# A nanobody against a TlpA family protein disulfide reductase

The binder covers an exposed β-strand of the target, the loop that follows it and the hydrophobic side of a nearby helix. The target is a TlpA family protein disulfide reductase from Sphaerotilaceae, and the binder is a nanobody (VHH).

Target sequence: MDGGRWSLAPARGRPVLLNFWASWCEPCRAEMPSLELLAERHAAAGLEVLAVNFRETDAAIRRFLGVMPVSLPILRDADGGAAKAFGVRMFPTTVAIGRDGRVAWSAVGEADWTGALTRPWIAALLAG

Starting nanobody: EVQLVESGGGLVQAGGSLRLSCVASGITVSDSALAWYRQPPGNERDWVATIEKSLLAYADSVKGRFTVSRDNAKNTLYLQMNSLEPEDTATYYCWDHENDIWGQGTLVTVSS

This is the structural model for those sequences.
Amino acid sequence: MDGGRWSLAPARGRPVLLNFWASWCEPCRAEMPSLELLAERHAAAGLEVLAVNFRETDAAIRRFLGVMPVSLPILRDADGGAAKAFGVRMFPTTVAIGRDGRVAWSAVGEADWTGALTRPWIAALLAG
Amino acid sequence: EVQLVESGGGLVQAGGSLRLSCVASGITVSDSALAWYRQPPGNERDWVATIEKSLLAYADSVKGRFTVSRDNAKNTLYLQMNSLEPEDTATYYCWDHENDIWGQGTLVTVSS
Repeated sequence: MDGGRWSLAPARGRPVLLNFWASWCEPCRAEMPSLELLAERHAAAGLEVLAVNFRETDAAIRRFLGVMPVSLPILRDADGGAAKAFGVRMFPTTVAIGRDGRVAWSAVGEADWTGALTRPWIAALLAG
Repeated sequence: EVQLVESGGGLVQAGGSLRLSCVASGITVSDSALAWYRQPPGNERDWVATIEKSLLAYADSVKGRFTVSRDNAKNTLYLQMNSLEPEDTATYYCWDHENDIWGQGTLVTVSS
């Protein structure tokens, strides 16, 4: 985790999903397995899936991970600045950032990230 | 058989608001994955927003300005459009993902 400011490496040309979550958020936890599968399936295509924790301490996050392991890279939004910058007001929220570094779409609420409904959104993100 | 009927389009000045309706038959709106698309004049259809259960997804160009909702008693999907800009001019369609059914569309014209 980079602490307070996280910079996309815009020249990397990789699509990114930012998943905003908190340990107290049941729907966030419920969708996490499908996000992990999505990340595994598209790693070779360059998809980066990052779990951005909302305003929890490192200790609180580690306690939660001891109960529910998460394989995604975890970034900490300690002051809520990233959530504010992306207009995130509810959890879970997933923000898709294209290869050009621009936000392509956002989704609020629990989703099955390996299901048929989200597949076209992911395909479009990867193609760009 | 599934039918979707859009209404609520019209001429509105920039900065104004409209609410579009999509009345469904043959499906239950609360149980369905439904979307709004729009087709600007001379262009392809662009995805606008999707709703399924509690999942709400928006194209970045409309986030914060457009809101999808539904009225389960009327089996109707809504698109509330605020802060309209001339580039929002398009024919707006509702779409049922599972059955791949489109409505007839409703035209929205935003004047500068």

Numbering runs sequentially along each chain and follows no antibody scheme. All structures here, and all judgements of whether binding rises, falls or holds, come from computation rather than measurement.

At the start, the backbones of the binder's Leu56, Tyr58 and Asp60 hydrogen-bond to those of the target's Val108, Ser106 and Ala104, as paired β-strands do. The binder's Trp47, Thr50, Leu55 and Ala57 gather around the target's Trp121, while its Ala33, Thr50, Glu52 and His97 meet the target's Leu117. Each variant is made from the best design so far and compared with it.

## CDR2 and the target's strand

With L55H, L56Q and A57M together in CDR2, the modelled interface deteriorates sharply. Originally Leu55 lies against the target's Ala111 and Trp121, and Ala57 against its Ala107 and Trp121. The variant has no reliable placement, so its contacts are unknown. Polarity at 55 or bulk at 57 could disturb this hydrophobic patch, but the effects cannot be separated.

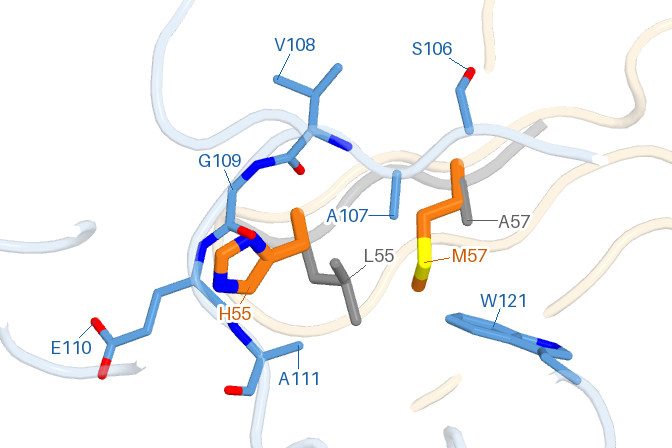
L55H and A57M are overlaid on the earlier pose near the target's Ala107, Ala111 and Trp121, with old side chains gray, new ones orange and target residues blue. Here and below, any dashes link polar atoms that lie close in one sampled model; some don't hold up in repeat predictions, and the text doesn't count them.

A59V is expected to enhance affinity greatly. Both alanine and valine only graze the target's Ala104 and Trp105, so direct contacts do not explain the gain. Valine favors extended backbone conformations and may steady the segment between the pairing residues 58 and 60. The best design so far now carries Val59.

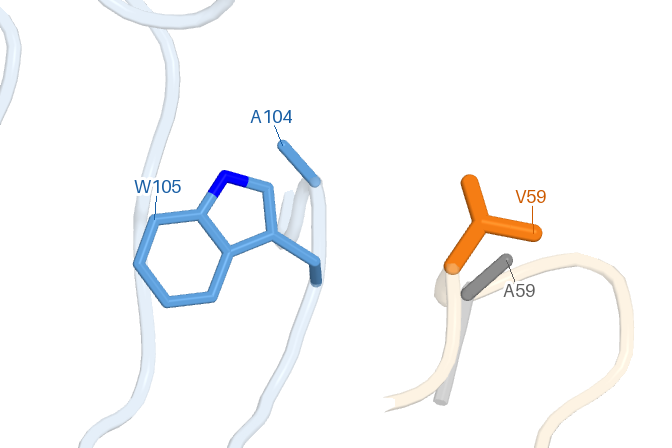
A59V is shown beside the target's Ala104 and Trp105.

The combination E52W, L55M and A57Y underperforms badly in silico. Before the change, Glu52 touches the target's Leu117, Leu55 its Gly109 and Ala111, and Ala57 its Ala107 and Trp121. Afterwards no convincing complex emerges. A tyrosine ring in place of a methyl group at 57 could cause crowding, though either other mutation may contribute.

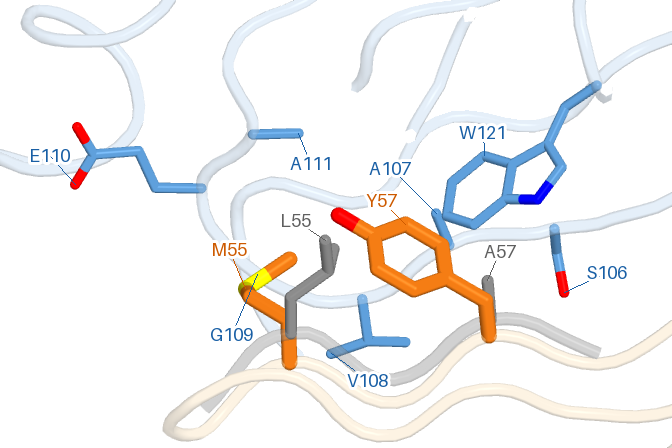
L55M and A57Y are overlaid on the earlier pose near the target's Ala107, Gly109, Ala111 and Trp121.

A variant combining A33V, L55M and Y58S is far inferior by the score. It enlarges the CDR1 residue resting on the target's Leu117, puts a more flexible chain by its Gly109 and Ala111, and removes the ring from the residue paired with its Ser106. The binding arrangement becomes uncertain, and no single mutation can be blamed.

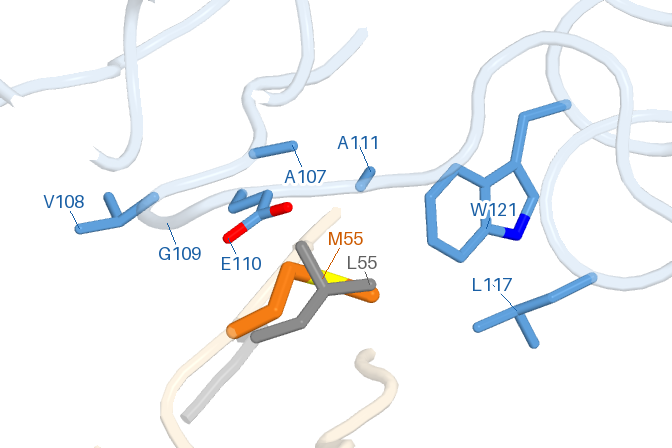
L55M is shown with target residues including Gly109, Ala111, Leu117 and Trp121.

A57L alone is expected to reduce affinity severely. Alanine's methyl group sits against the target's Ala107 and Trp121, whereas the leucine variant cannot be positioned with confidence. Both side chains are hydrophobic, so size is the likely problem: extra bulk could hold the paired backbones apart. That would also fit the earlier variants containing methionine or tyrosine here.

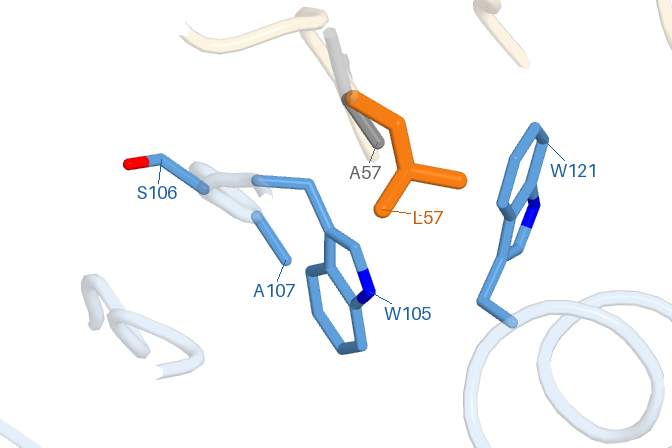
A57L is shown with the target's Trp105, Ser106, Ala107 and Trp121.

Y58F leaves the modelled interface about as good as before. Phenylalanine keeps the backbone hydrogen bond to the target's Ser106, suggesting that the tyrosine hydroxyl adds little. The binder's Lys63 trades a hydrogen bond with that serine for one with the backbone of the target's Phe86. Tyr58 stays for the next variant.

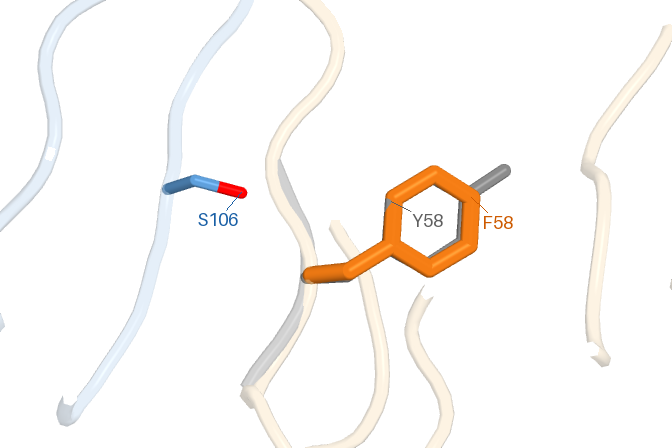
Y58F is shown next to the target's Ser106.

## The target's loop and helix

L55W underperforms by a wide margin in silico. Leucine nestles against Gly109 and Ala111 in the target's loop, and with tryptophan there is no dependable model of the complex. Such small target residues let a partner come close to the backbone, where a broad, rigid indole may not fit.

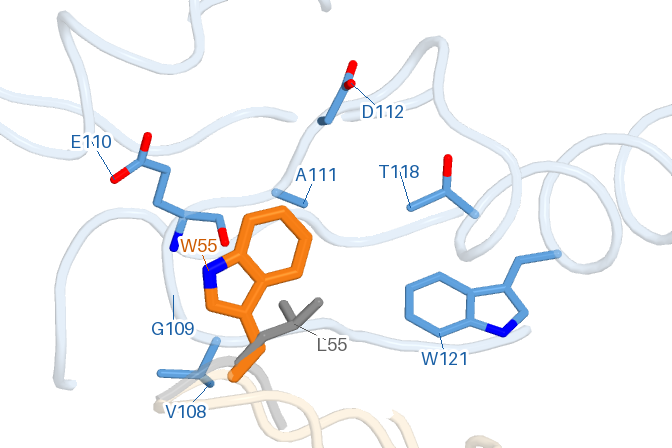
L55W is overlaid on the earlier pose among target residues including Gly109, Ala111 and Trp121.

With L55Y, the modelled interface deteriorates severely. Leucine's contacts with the target's Gly109 and Ala111 again give way to an uncertain placement. Tyrosine is smaller than tryptophan, but still long and flat, so the site appears to prefer a compact aliphatic shape.

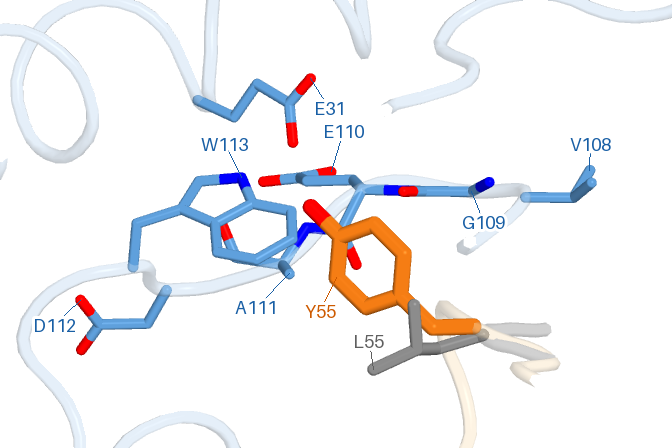
L55Y is overlaid on the earlier pose by the target's loop, including Gly109, Glu110 and Ala111.

In CDR3, H97F is far inferior by the score. Phenylalanine lies against the target's Ala116 and Leu117 just as histidine does, and the binder's Lys63 even gains a hydrogen bond to the backbone of the target's Phe86. The contacts do not account for this loss. The larger ring may sit awkwardly on the helix, and His97 is retained.

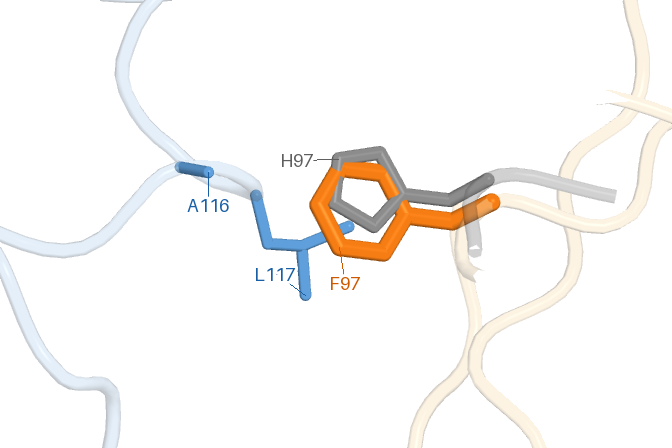
H97F is shown against the target's Ala116 and Leu117.

## Along the paired backbones

The modelled interface improves with L56V. The backbone hydrogen bond to the target's Val108 persists, while the binder's Lys63 gains a hydrogen bond to the backbone of the target's Phe86 and packing against its Ser106. Valine makes no new contact itself, so any benefit is probably indirect, perhaps through its preference for strands. Val56 joins Val59 in the best design so far.

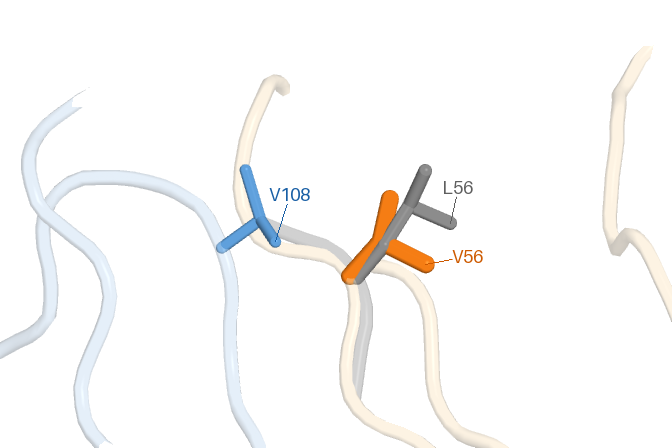
L56V is shown opposite the target's Val108.

Tried on this new background, L55Y is expected to reduce affinity drastically. Leucine here rests on the target's Ala111, and the tyrosine variant again has no trustworthy binding geometry. The repeat suggests a mismatch at position 55 that holds with either neighbor at 56.

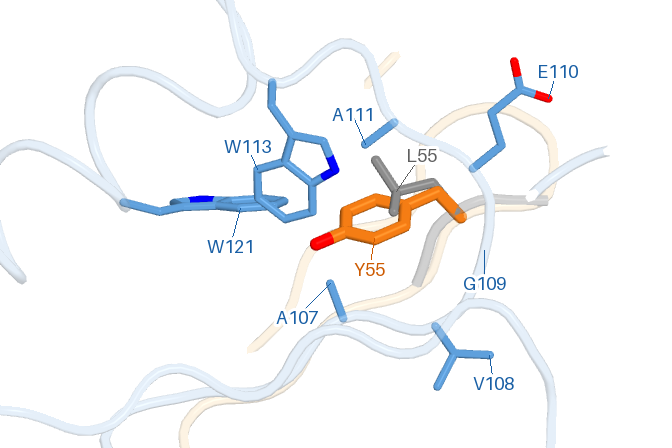
L55Y is overlaid on the earlier pose near target residues including Ala111, Trp113 and Trp121.

Y58K outperforms the best design so far in silico and takes its place. Lysine preserves the backbone hydrogen bond to the target's Ser106 and forms no salt bridge, while the binder's Lys63 stops packing against that serine. These contacts leave the gain unexplained, but the pairing evidently does not require a ring at 58.

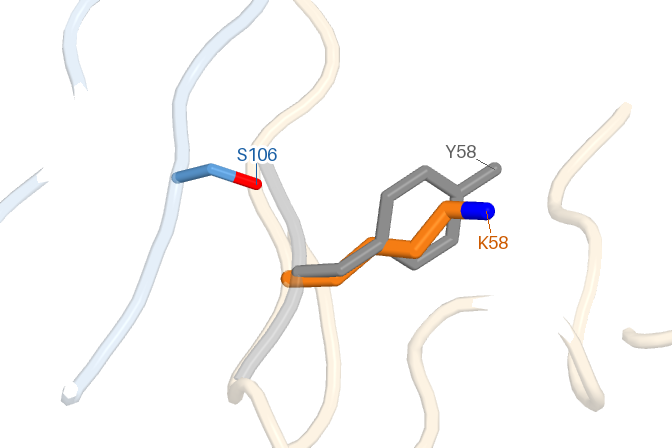
Y58K is shown beside the target's Ser106.

Together, E52H, S54D and K58W are expected to enhance affinity. Tryptophan keeps the backbone bond and adds packing on the target's Ser106 and Val108, alternate residues whose side chains share one face of the strand. His52 touches the target's Leu117 as glutamate did, and Asp54, like serine, only skims its Val108 and Gly109. The binder's His97 also gains a hydrogen bond to the backbone of the target's Ala116.

The broad indole is a plausible contributor, but no variant isolates it. All three mutations are carried forward.

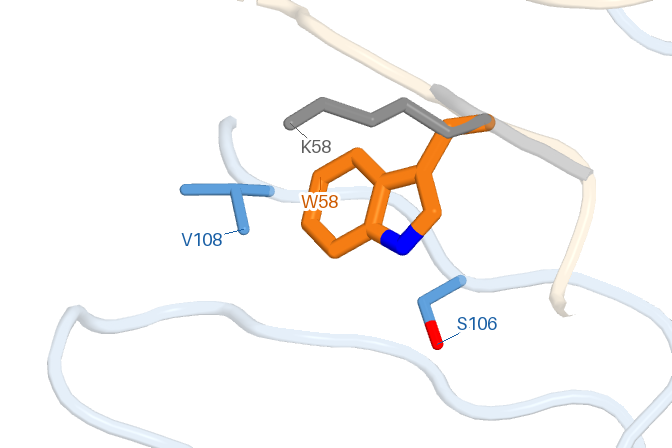
K58W is shown with the target's Ser106 and Val108.

## Around the target's Leu117 and the neighboring strand

H52F is on a par with the best design so far by the score. Either ring rests on the target's Leu117, so histidine's polar nitrogens seem unnecessary for that contact, and added hydrophobicity brings no evident benefit. His52 remains.

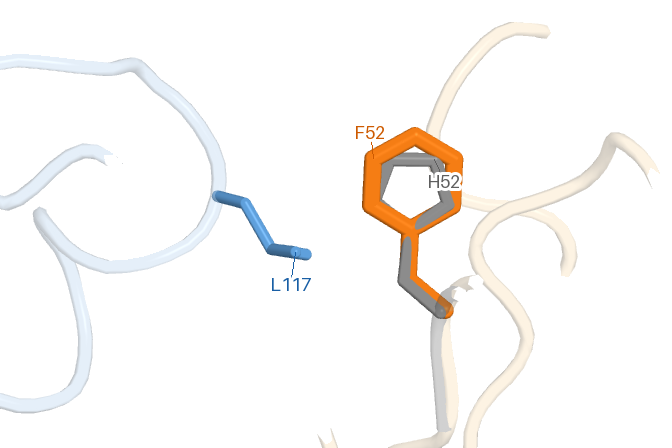
H52F is shown against the target's Leu117.

The reversion V56L is expected to leave affinity essentially unchanged. The backbone bond to the target's Val108 survives, although the binder's His97 loses its hydrogen bond to the target's Ala116. Valine's earlier advantage therefore seems to depend on the surrounding sequence. With nothing gained by reverting, Val56 is kept.

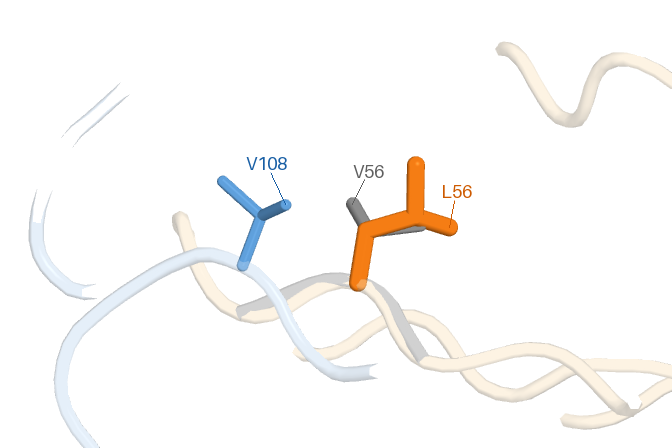
V56L is shown opposite the target's Val108.

When H52W, W58N and V59I are combined, the modelled interface deteriorates greatly. Asparagine holds the backbone bond to the target's Ser106 but gives up tryptophan's packing on that residue and Val108. Trp52 still meets the target's Leu117, Ile59 only brushes its Ala104 and Trp105, and the binder's His97 loses its bond to the target's Ala116. Lost packing may matter, yet tyrosine and lysine at 58 managed without it, so the added bulk at 52 or 59 could also be responsible.

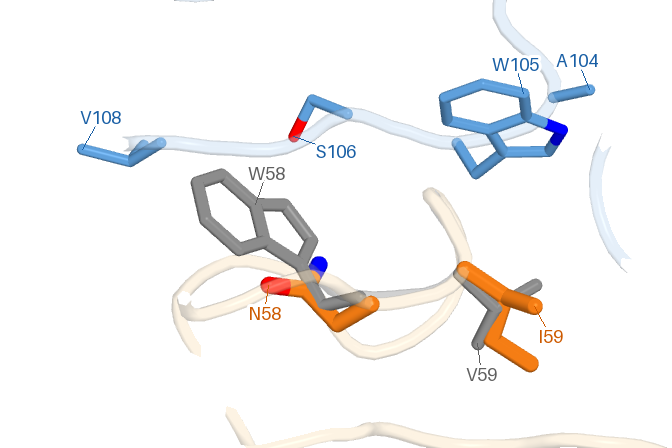
W58N and V59I are shown with the target's Ala104, Trp105, Ser106 and Val108.

H97I performs about equally in silico, and histidine stays. Isoleucine keeps contact with the target's Leu117 but loses both packing and hydrogen bonding with its Ala116, while the binder's Ala33 also comes away from that leucine. The hydrogen bond thus appears dispensable. Phenylalanine's poor showing on an earlier background more likely reflects size or shape than lost polarity.

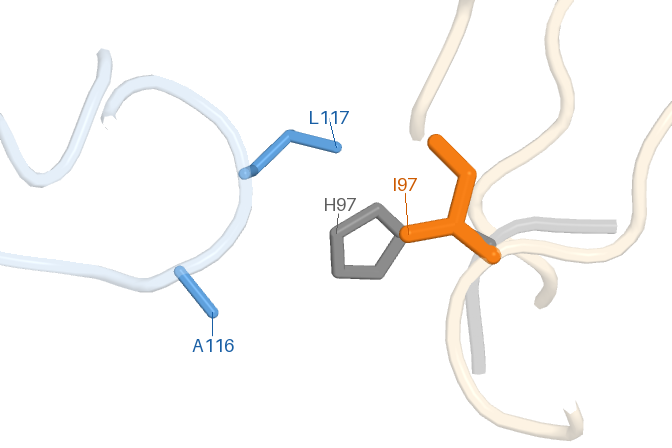
H97I is shown near the target's Ala116 and Leu117.

## The whole interface

The best design overall carries E52H, S54D, L56V, Y58W and A59V, all in CDR2. It is far superior to the start by the score, and its interface is predicted with confidence.

Final nanobody: EVQLVESGGGLVQAGGSLRLSCVASGITVSDSALAWYRQPPGNERDWVATIHKDLVAWVDSVKGRFTVSRDNAKNTLYLQMNSLEPEDTATYYCWDHENDIWGQGTLVTVSS

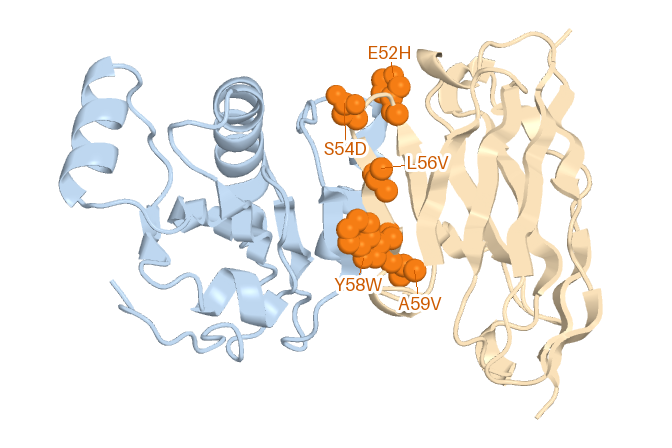
The final complex is shown with the target pale blue, the binder pale orange and side chains that differ from the start as orange spheres.

## What this target wants from a binder

The predictions favor a binder that pairs its backbone at 56, 58 and 60 with the target's Val108, Ser106 and Ala104. Side chains there have some freedom. Valine or leucine serves at 56. At 58, lysine is preferred to tyrosine, and tryptophan adds packing as part of a favorable combination. Valine at 59 gives the largest predicted gain from one mutation despite minimal contact.

Around the target's Trp121, the predictions favor tiny Ala57 and aliphatic Leu55. The binder's Trp47 and Thr50 complete this patch and its Lys63 reaches the backbone of the target's Phe86, though these three and Asp60 are never varied. Against the target's Leu117, they allow histidine or phenylalanine at 52 and histidine or isoleucine at 97, alongside Ala33.

The clearest things to avoid, by these predictions, are extra bulk at 57, large aromatic rings at 55 and phenylalanine at 97. Tryptophan at 52, methionine at 55 and short polar residues at 58 occur only in unfavorable combinations, so their individual effects remain unresolved.